The target is the UspA domain protein from Halobacteria.

Target sequence: MGARVLVPYDGSGPADASLRFAMETFPDASIEVLHVVEPFAEHTDAGVEDYRHRWLEKARGTANQMFEKAQAIAEEYDKTVETNWRYGRPGHGIVNHIDGGDFDHVVMGSHGRSGIERIMLGSVAETTLRRSSVPVTIVREQ

Starting binder: SEEERKKIIKKIPFLAKMIAFAAKYYLKLKKEGKPENEEELKELAKPMKQLTEHIEDLKEDLQ

A model of the two together, with the target as the first chain:
């Protein structure tokens, strides 16, 4: 009976590194890749009406693109991953997902897609570390 | 910060509209009563719950 490991994933370099780390470090674990969709994360000058027409299908499409990237990495290790997505603020969404599941460990990148300096801890990782009910490993891109 | 609070306040009405739209569509499918809609009904319920959680998380940040 292996551990269940959650890997928050947004397709960034740190997220890629965290997924590789999880597979190398927990080779017998069941890995679930989670993408959190924040409705305003990609907000533009496009009207609310355009977003309203297809918002659920757009969220699923974005999540599926992330899952395809994550699965491509998993295939390098001859593995498949479980995938899930949810609406939420990334840090809160990750914590809510942890609390709603039975994970043993979280492996995540130090920051996301933003232009944050690599030596700084991103707000998502900070929120997850502060509020997680299970151990969290933070992985930096090298 | 004051800028972050203003952004959060703007998000809540938009999220409420998303929930309302999803709820309307959910009720439409439910009234149709077709067996093939059961999987879609399950797929709608989860985002509605998560969007509600998101609103509560945002409101907590305003305090």
């Amino acid at each position: 009976m292996g551990a269940r490991v959650l890997v928050p994933y947004d397709g960034s370099g740190p997220a890629d590194a965290s997924l590789r780390f999880a597979m190398e470090t927990f080779p017998d674990a069941s890995i679930e890749v989670l993408h959190v969709v924040e409705p305003f994360a990609e907000h533009t000058d496009a009207g609310v009406e355009d977003y309203r027409h297809r918002w659920l299908e757009k969220a699923r499409g974005t999540a599926n693109q992330m899952f395809e990237k994550a699965q491509a990495i998993a295939e390098e290790y001859d593995k498949t991953v479980e995938t899930n997505w949810r609406y939420g603020r990334p840090g809160h969404g990750i914590v809510n997902h942890i609390d709603g599941g039975d994970f043993d460990h979280v492996v995540m990148g130090s920051h996301g897609r933003s232009g944050i300096e690599r030596i700084m801890l991103g707000s998502v990782a900070e929120t997850t570390l502060r509020r997680s009910s299970v151990p969290v490993t933070i992985v930096r891109e090298q | 910060s004051e800028e972050e609070r203003k952004k959060i306040i703007k998000k809540i009405p938009f999220l409420a509209k998303m929930i309302a739209f999803a709820a309307k569509y959910y009720l439409k499918l439910k009234k149709e009563g077709k067996p093939e809609n059961e999987e879609e009904l399950k797929e709608l319920a989860k985002p509605m719950k998560q969007l509600t959680e998101h609103i509560e998380d945002l409101k907590e940040d305003l305090q």

All structures and outcomes here are computed predictions, and none has been confirmed by experiment.

What happens when the binder has phenylalanine in place of Met18, valine in place of Glu43 and alanine in place of Leu51? Glu43 pairs with the target's Arg60, while the other two together cover its Pro39, Trp55 and Tyr87.

The mutant ranks lower and cannot be placed reliably. Losing a salt bridge and reshaping the hydrophobic contacts may both contribute.

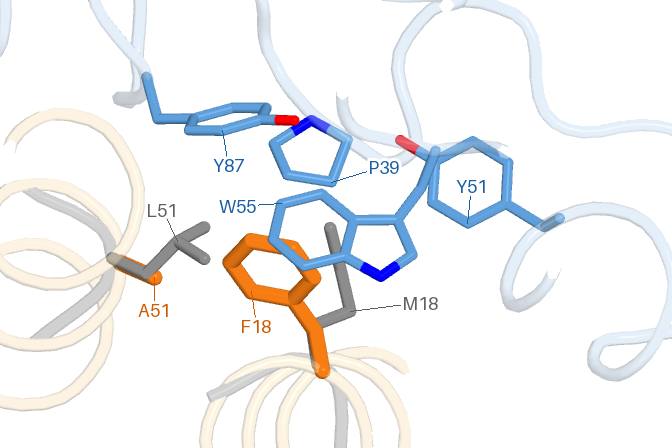
Phenylalanine in place of Met18 and alanine in place of Leu51, overlaid on the starting pose, with old side chains gray, new ones orange and target Pro39, Trp55 and Tyr87 blue. Only one of the repeated predictions is pictured each time, with dashes for its possible hydrogen bonds; the text follows the consensus of the predictions, so the two can differ.

How about tyrosine in place of Phe21, lysine in place of His54 and asparagine in place of Asp61? Phe21 has no steady partner, His54 lies against target Pro39, Gly88 and Arg89, and Asp61 pairs with that arginine.

Predicted binding is greatly reduced, and no dependable pose emerges. Adding a positive charge and removing a negative one beside Arg89 probably creates repulsion.

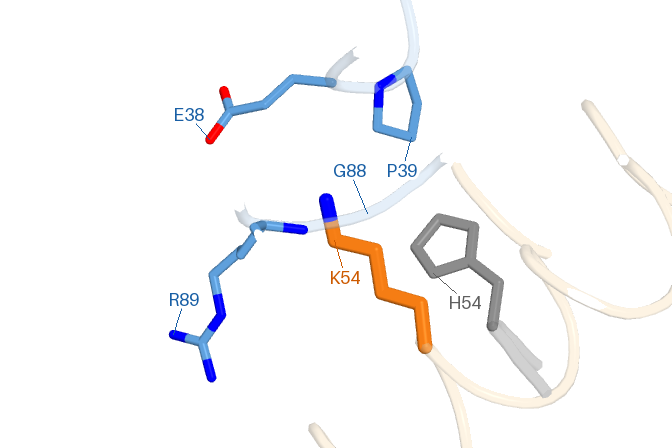
Lysine in place of His54, near target Pro39, Gly88 and Arg89.

What does leucine in place of Ala22 do, where the alanine touches the target's Trp55?

Predicted binding is essentially unchanged. Leucine meets the same ring and binder Leu51 gains target Pro39, but this apparently adds little here.

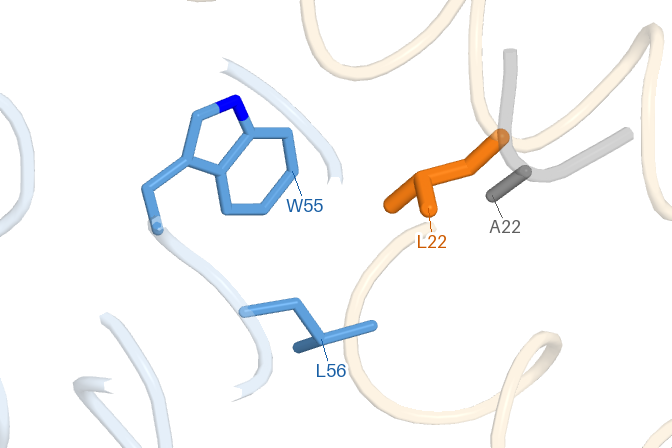
Leucine in place of Ala22, near target Trp55 and Leu56.

What follows from glycine in place of Leu15, tyrosine in place of Glu43 and histidine in place of Asp61? Leu15 rests on target Pro39, and the acids pair with target Arg60 and Arg89.

The modelled interface deteriorates, leaving the pose uncertain. Two charge pairs are removed, and glycine both strips away a side chain and tends to loosen helices, so several causes are plausible.

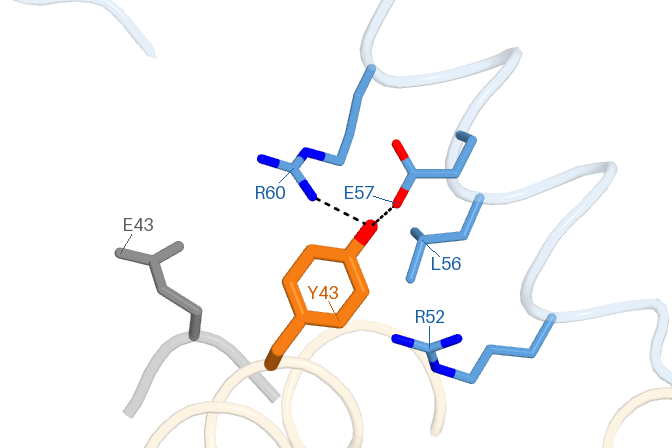
Tyrosine in place of Glu43, near target Leu56 and Arg60.

And tyrosine in place of Lys11, leucine in place of Met18 and serine in place of Gln50? On the target, Lys11 pairs with Glu38, Met18 touches Pro39 and Trp55, and Gln50 meets Arg86 and Tyr87.

This mutant ranks about level with the parent, which remains the starting binder. Tyr11 touches target Ala41, Leu18 keeps Trp55, and Ser50 preserves a hydrogen bond to the Tyr87 backbone. A new salt bridge from binder Glu40 to target Arg60 may offset the lost one.

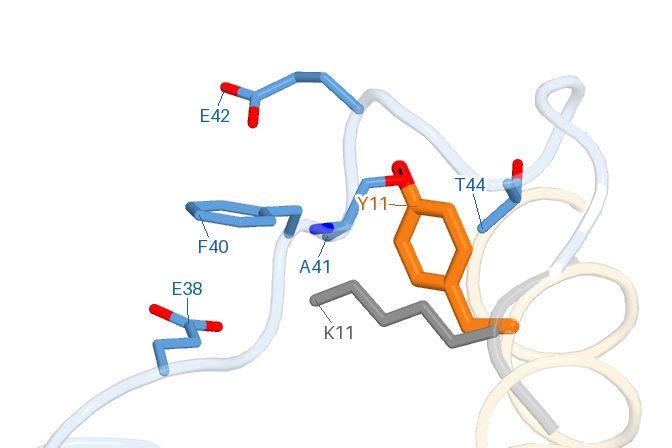
Tyrosine in place of Lys11, near target Glu38 and Ala41.

What comes of methionine in place of Glu43, the salt-bridge partner of target Arg60?

By the model, binding is about as likely as before. Methionine only grazes target Leu56 and Arg60, suggesting that this bridge is dispensable.

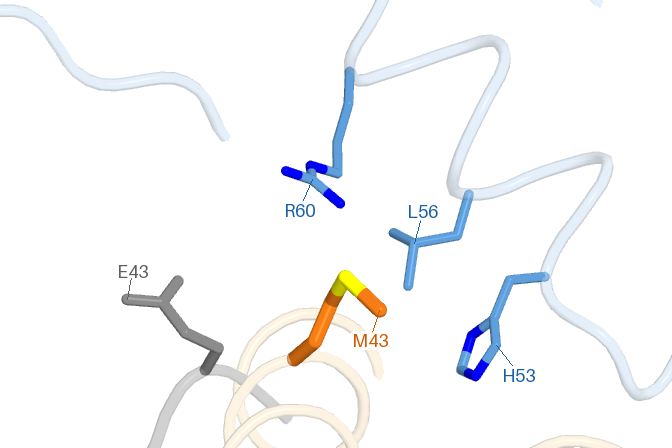
Methionine in place of Glu43, near target Leu56 and Arg60.

How does the binder fare with serine in place of Phe14 and glutamine in place of Leu51? Phe14 contacts target Phe40 and Val48, and Leu51 contacts target Trp55 and Tyr87.

It is predicted to bind more weakly, without a settled pose. Polar side chains are probably poor partners for these hydrophobic surfaces, though neither edit is tested alone.

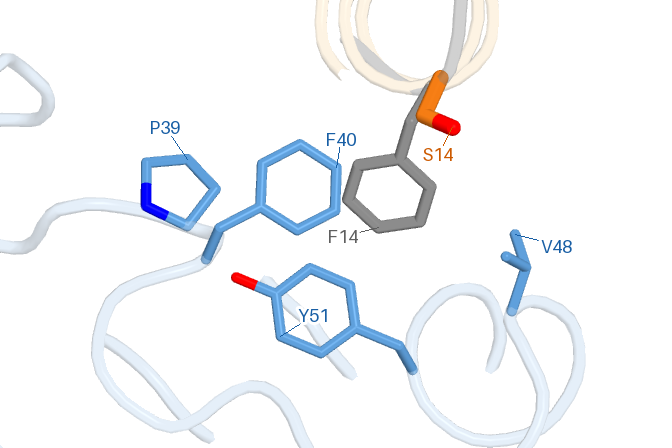
Serine in place of Phe14, overlaid on the parent's pose near target Phe40 and Val48.

What about isoleucine in place of Pro47 and aspartate in place of Gln50? Pro47 sits against target Leu56 and Tyr87, and Gln50 against target Arg86 and Tyr87.

The modelled interface improves, and this mutant becomes the parent. Ile47 also reaches target Trp85, Asp50 forms a salt bridge with Arg86, and binder Lys46 hydrogen-bonds to the Trp85 backbone. A closer fit along this strand seems to outweigh the packing that binder Ala22 and Leu51 lose on target Trp55.

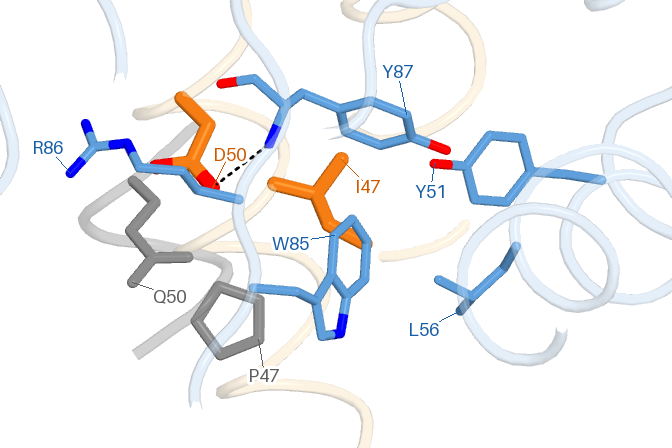
Isoleucine in place of Pro47 and aspartate in place of Gln50, near target Trp85, Arg86 and Tyr87.

What is the effect of arginine in place of Met18, which lies against target Pro39 and Trp55?

The mutant is far less likely to bind, by the model, and finds no convincing position. In this parent, the surroundings may leave the new charge partly buried without a partner.

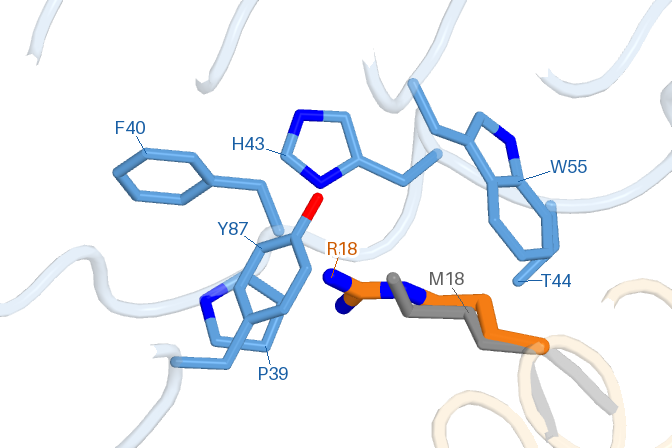
Arginine in place of Met18, overlaid on the parent's pose near target Pro39 and Trp55.

How about asparagine in place of Phe21, valine in place of Glu40 and methionine in place of Leu44? Phe21 brushes the target's Trp55, Glu40 pairs with its Arg52, and Leu44 touches its Tyr51.

Predicted binding is reduced. Asn21 meets target Val48, but Val40 and Met44 hold no lasting contacts, which may account for the decline.

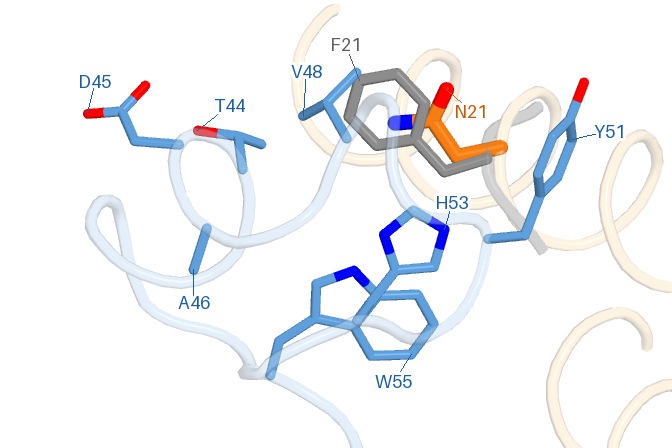
Asparagine in place of Phe21, near target Val48 and Trp55.

What if valine in place of Glu40 comes with tryptophan in place of Lys24 and valine in place of Leu44? Lys24 has no regular partner, while Glu40 and Leu44 engage target Arg52 and Tyr51.

This mutant ranks lower, with its placement unresolved. Both mutants altering binder positions 40 and 44 decline, hinting that those contacts matter in this parent.

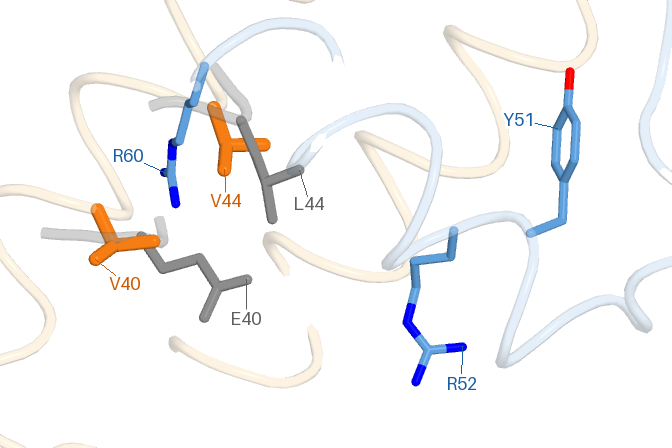
Valine in place of both Glu40 and Leu44, near target Tyr51 and Arg52.

What does leucine in place of Ala22 do in the current parent, where alanine only skims target Tyr51?

The mutant is predicted to bind more tightly and becomes the parent. Leu22 reaches target Trp55, binder Glu40 switches from target Arg52 to Arg60, and binder Tyr25 leaves Arg52. This once neutral edit plausibly helps now by restoring lost packing on Trp55.

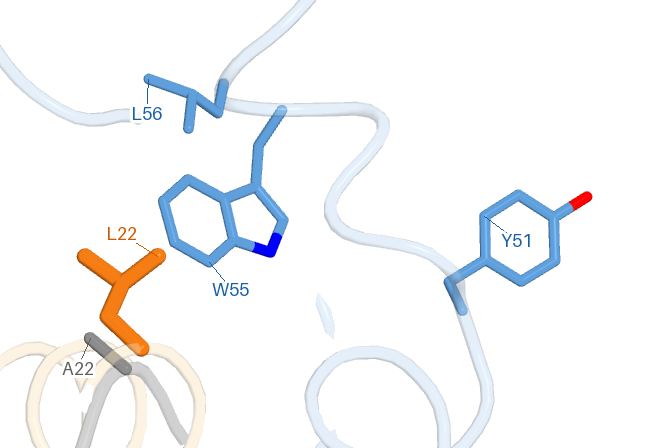
Leucine in place of Ala22, near target Tyr51 and Trp55.

What happens with arginine in place of Met18, phenylalanine in place of Leu51 and threonine in place of His54? On the target, Met18 touches Pro39 and Trp55, Leu51 touches Tyr87, and His54 touches Pro39, Gly88 and Arg89.

Predicted binding is improved, and all three edits carry forward. Arg18 keeps Trp55, hydrogen-bonds to the Pro39 backbone and pairs with target Glu42. Phe51 spans Pro39, Trp55 and Tyr87, while Thr54 meets target Phe40 and Arg89. Among other shifts, binder Glu60 pairs with target Arg131, while binder Lys11 and Glu40 lose their salt bridges. Since arginine alone fares badly in the earlier parent, its changed neighbours probably let it reach polar partners.

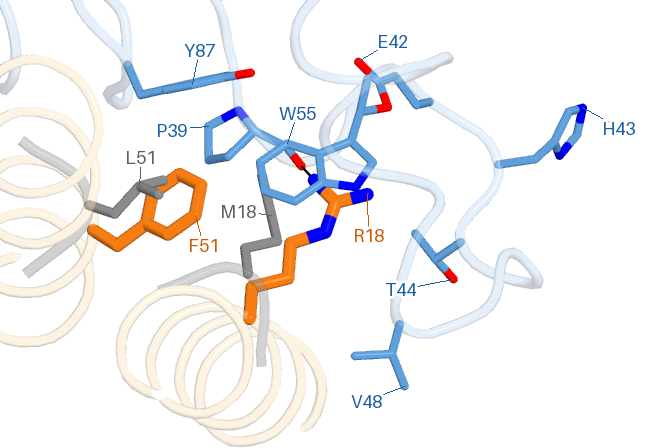
Arginine in place of Met18 and phenylalanine in place of Leu51, near target Pro39, Glu42, Trp55 and Tyr87.

And methionine in place of Lys11, glutamine in place of Tyr25 and tyrosine in place of Glu43? Lys11 contacts the target's Phe40, Tyr25 its Tyr51 and Arg52, and Glu43 its Arg60.

The modelled interface deteriorates. Met11 keeps Phe40, and Tyr43 meets target Leu56, Arg60 and Trp85. However, Gln25 loses Arg52 and binder Arg18 loses its hydrogen bond to target Pro39, which may outweigh the added packing.

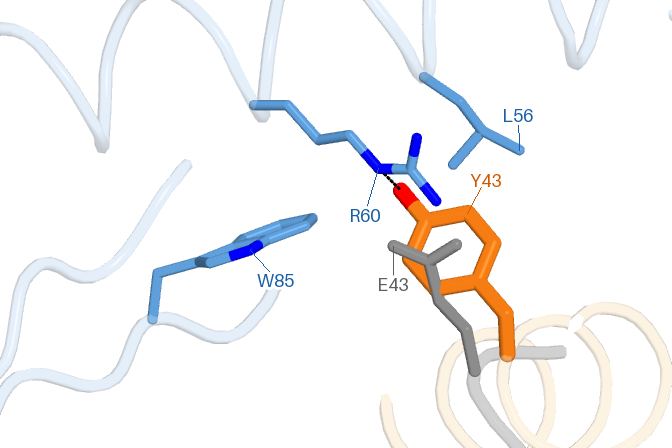
Tyrosine in place of Glu43, near target Leu56, Arg60 and Trp85.

What results from glutamate in place of Arg18, phenylalanine in place of Lys46 and leucine in place of Glu60? Arg18 and Glu60 pair with target Glu42 and Arg131, and Lys46 bonds to the backbone of target Trp85.

The mutant ranks far lower and has no trustworthy pose. Glutamate likely repels Glu42, compounding the removal of the other polar side chains.

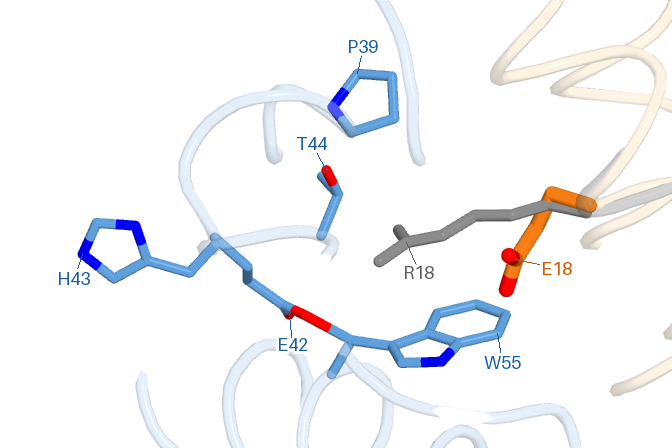
Glutamate in place of Arg18, overlaid on the parent's pose near target Glu42 and Trp55.

What about methionine in place of Phe14, methionine in place of Arg18 and isoleucine in place of Tyr25? Phe14 touches the target's Phe40 and Thr44, Arg18 its Pro39, Glu42 and Trp55, and Tyr25 its Tyr51 and Arg52.

Weaker binding is predicted. On the target, Met14 meets Phe40 and Ala41, Met18 meets His43 and Trp55, and Ile25 keeps Tyr51. This packing apparently cannot replace the lost salt bridge and hydrogen bonds.

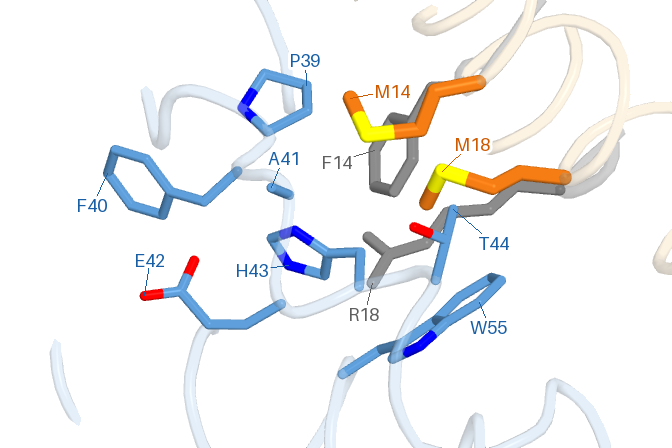
Methionine in place of both Phe14 and Arg18, near target Phe40, Glu42 and Trp55.

How does the binder fare with aspartate in place of Tyr25, valine in place of Ile47 and threonine in place of Asp61? Tyr25 engages the target's Tyr51 and Arg52, Ile47 its Leu56 and Tyr87, and Asp61 its Arg89.

It ranks higher and becomes the parent. Asp25 hydrogen-bonds to target His53, Val47 retains only Tyr87, and Thr61 trades the Arg89 salt bridge for a hydrogen bond. The His53 bond may help, but the contacts do not clearly explain the gain.

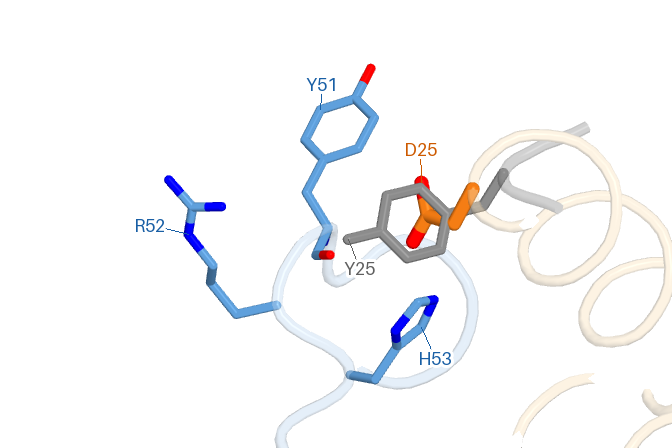
Aspartate in place of Tyr25, near target Tyr51, Arg52 and His53.

This mutant is the best overall, ranking far above the start: SEEERKKIIKKIPFLAKRIAFLAKDYLKLKKEGKPENEEELKELAKVMKDFTETIEDLKETLQ

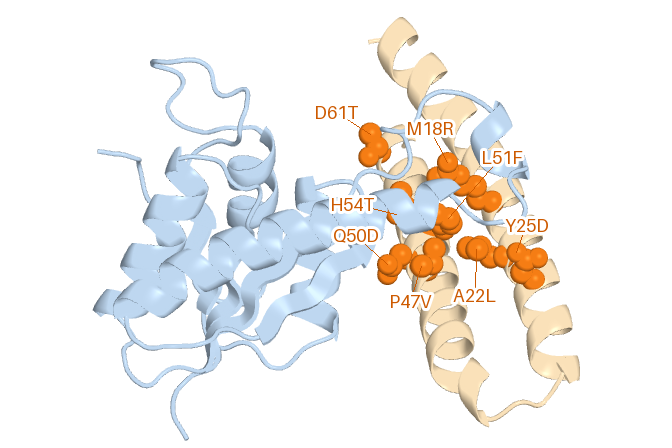
The final complex, with the target pale blue, the binder pale orange and side chains that differ from the start as orange spheres.

What, then, does this target want from a binder?

The predictions favor hydrophobic side chains at binder positions 14, 15, 22, 47 and 51, covering target Pro39, Phe40, Trp55 and Tyr87. Around these, they favor acids at 50, 53 and 60 facing target Arg86 and Arg131, and hydrogen-bonding groups at 25, 46, 57 and 61. Arginine suits position 18, pairing with target Glu42, but is favored only alongside binder Leu22, Phe51 and Thr54. Position 43 tolerates losing its charge.

Judging mostly from combined edits, the predictions disfavor polar residues at 14 and 51, glycine at 15, an acid at 18 and added positive charge near target Arg89.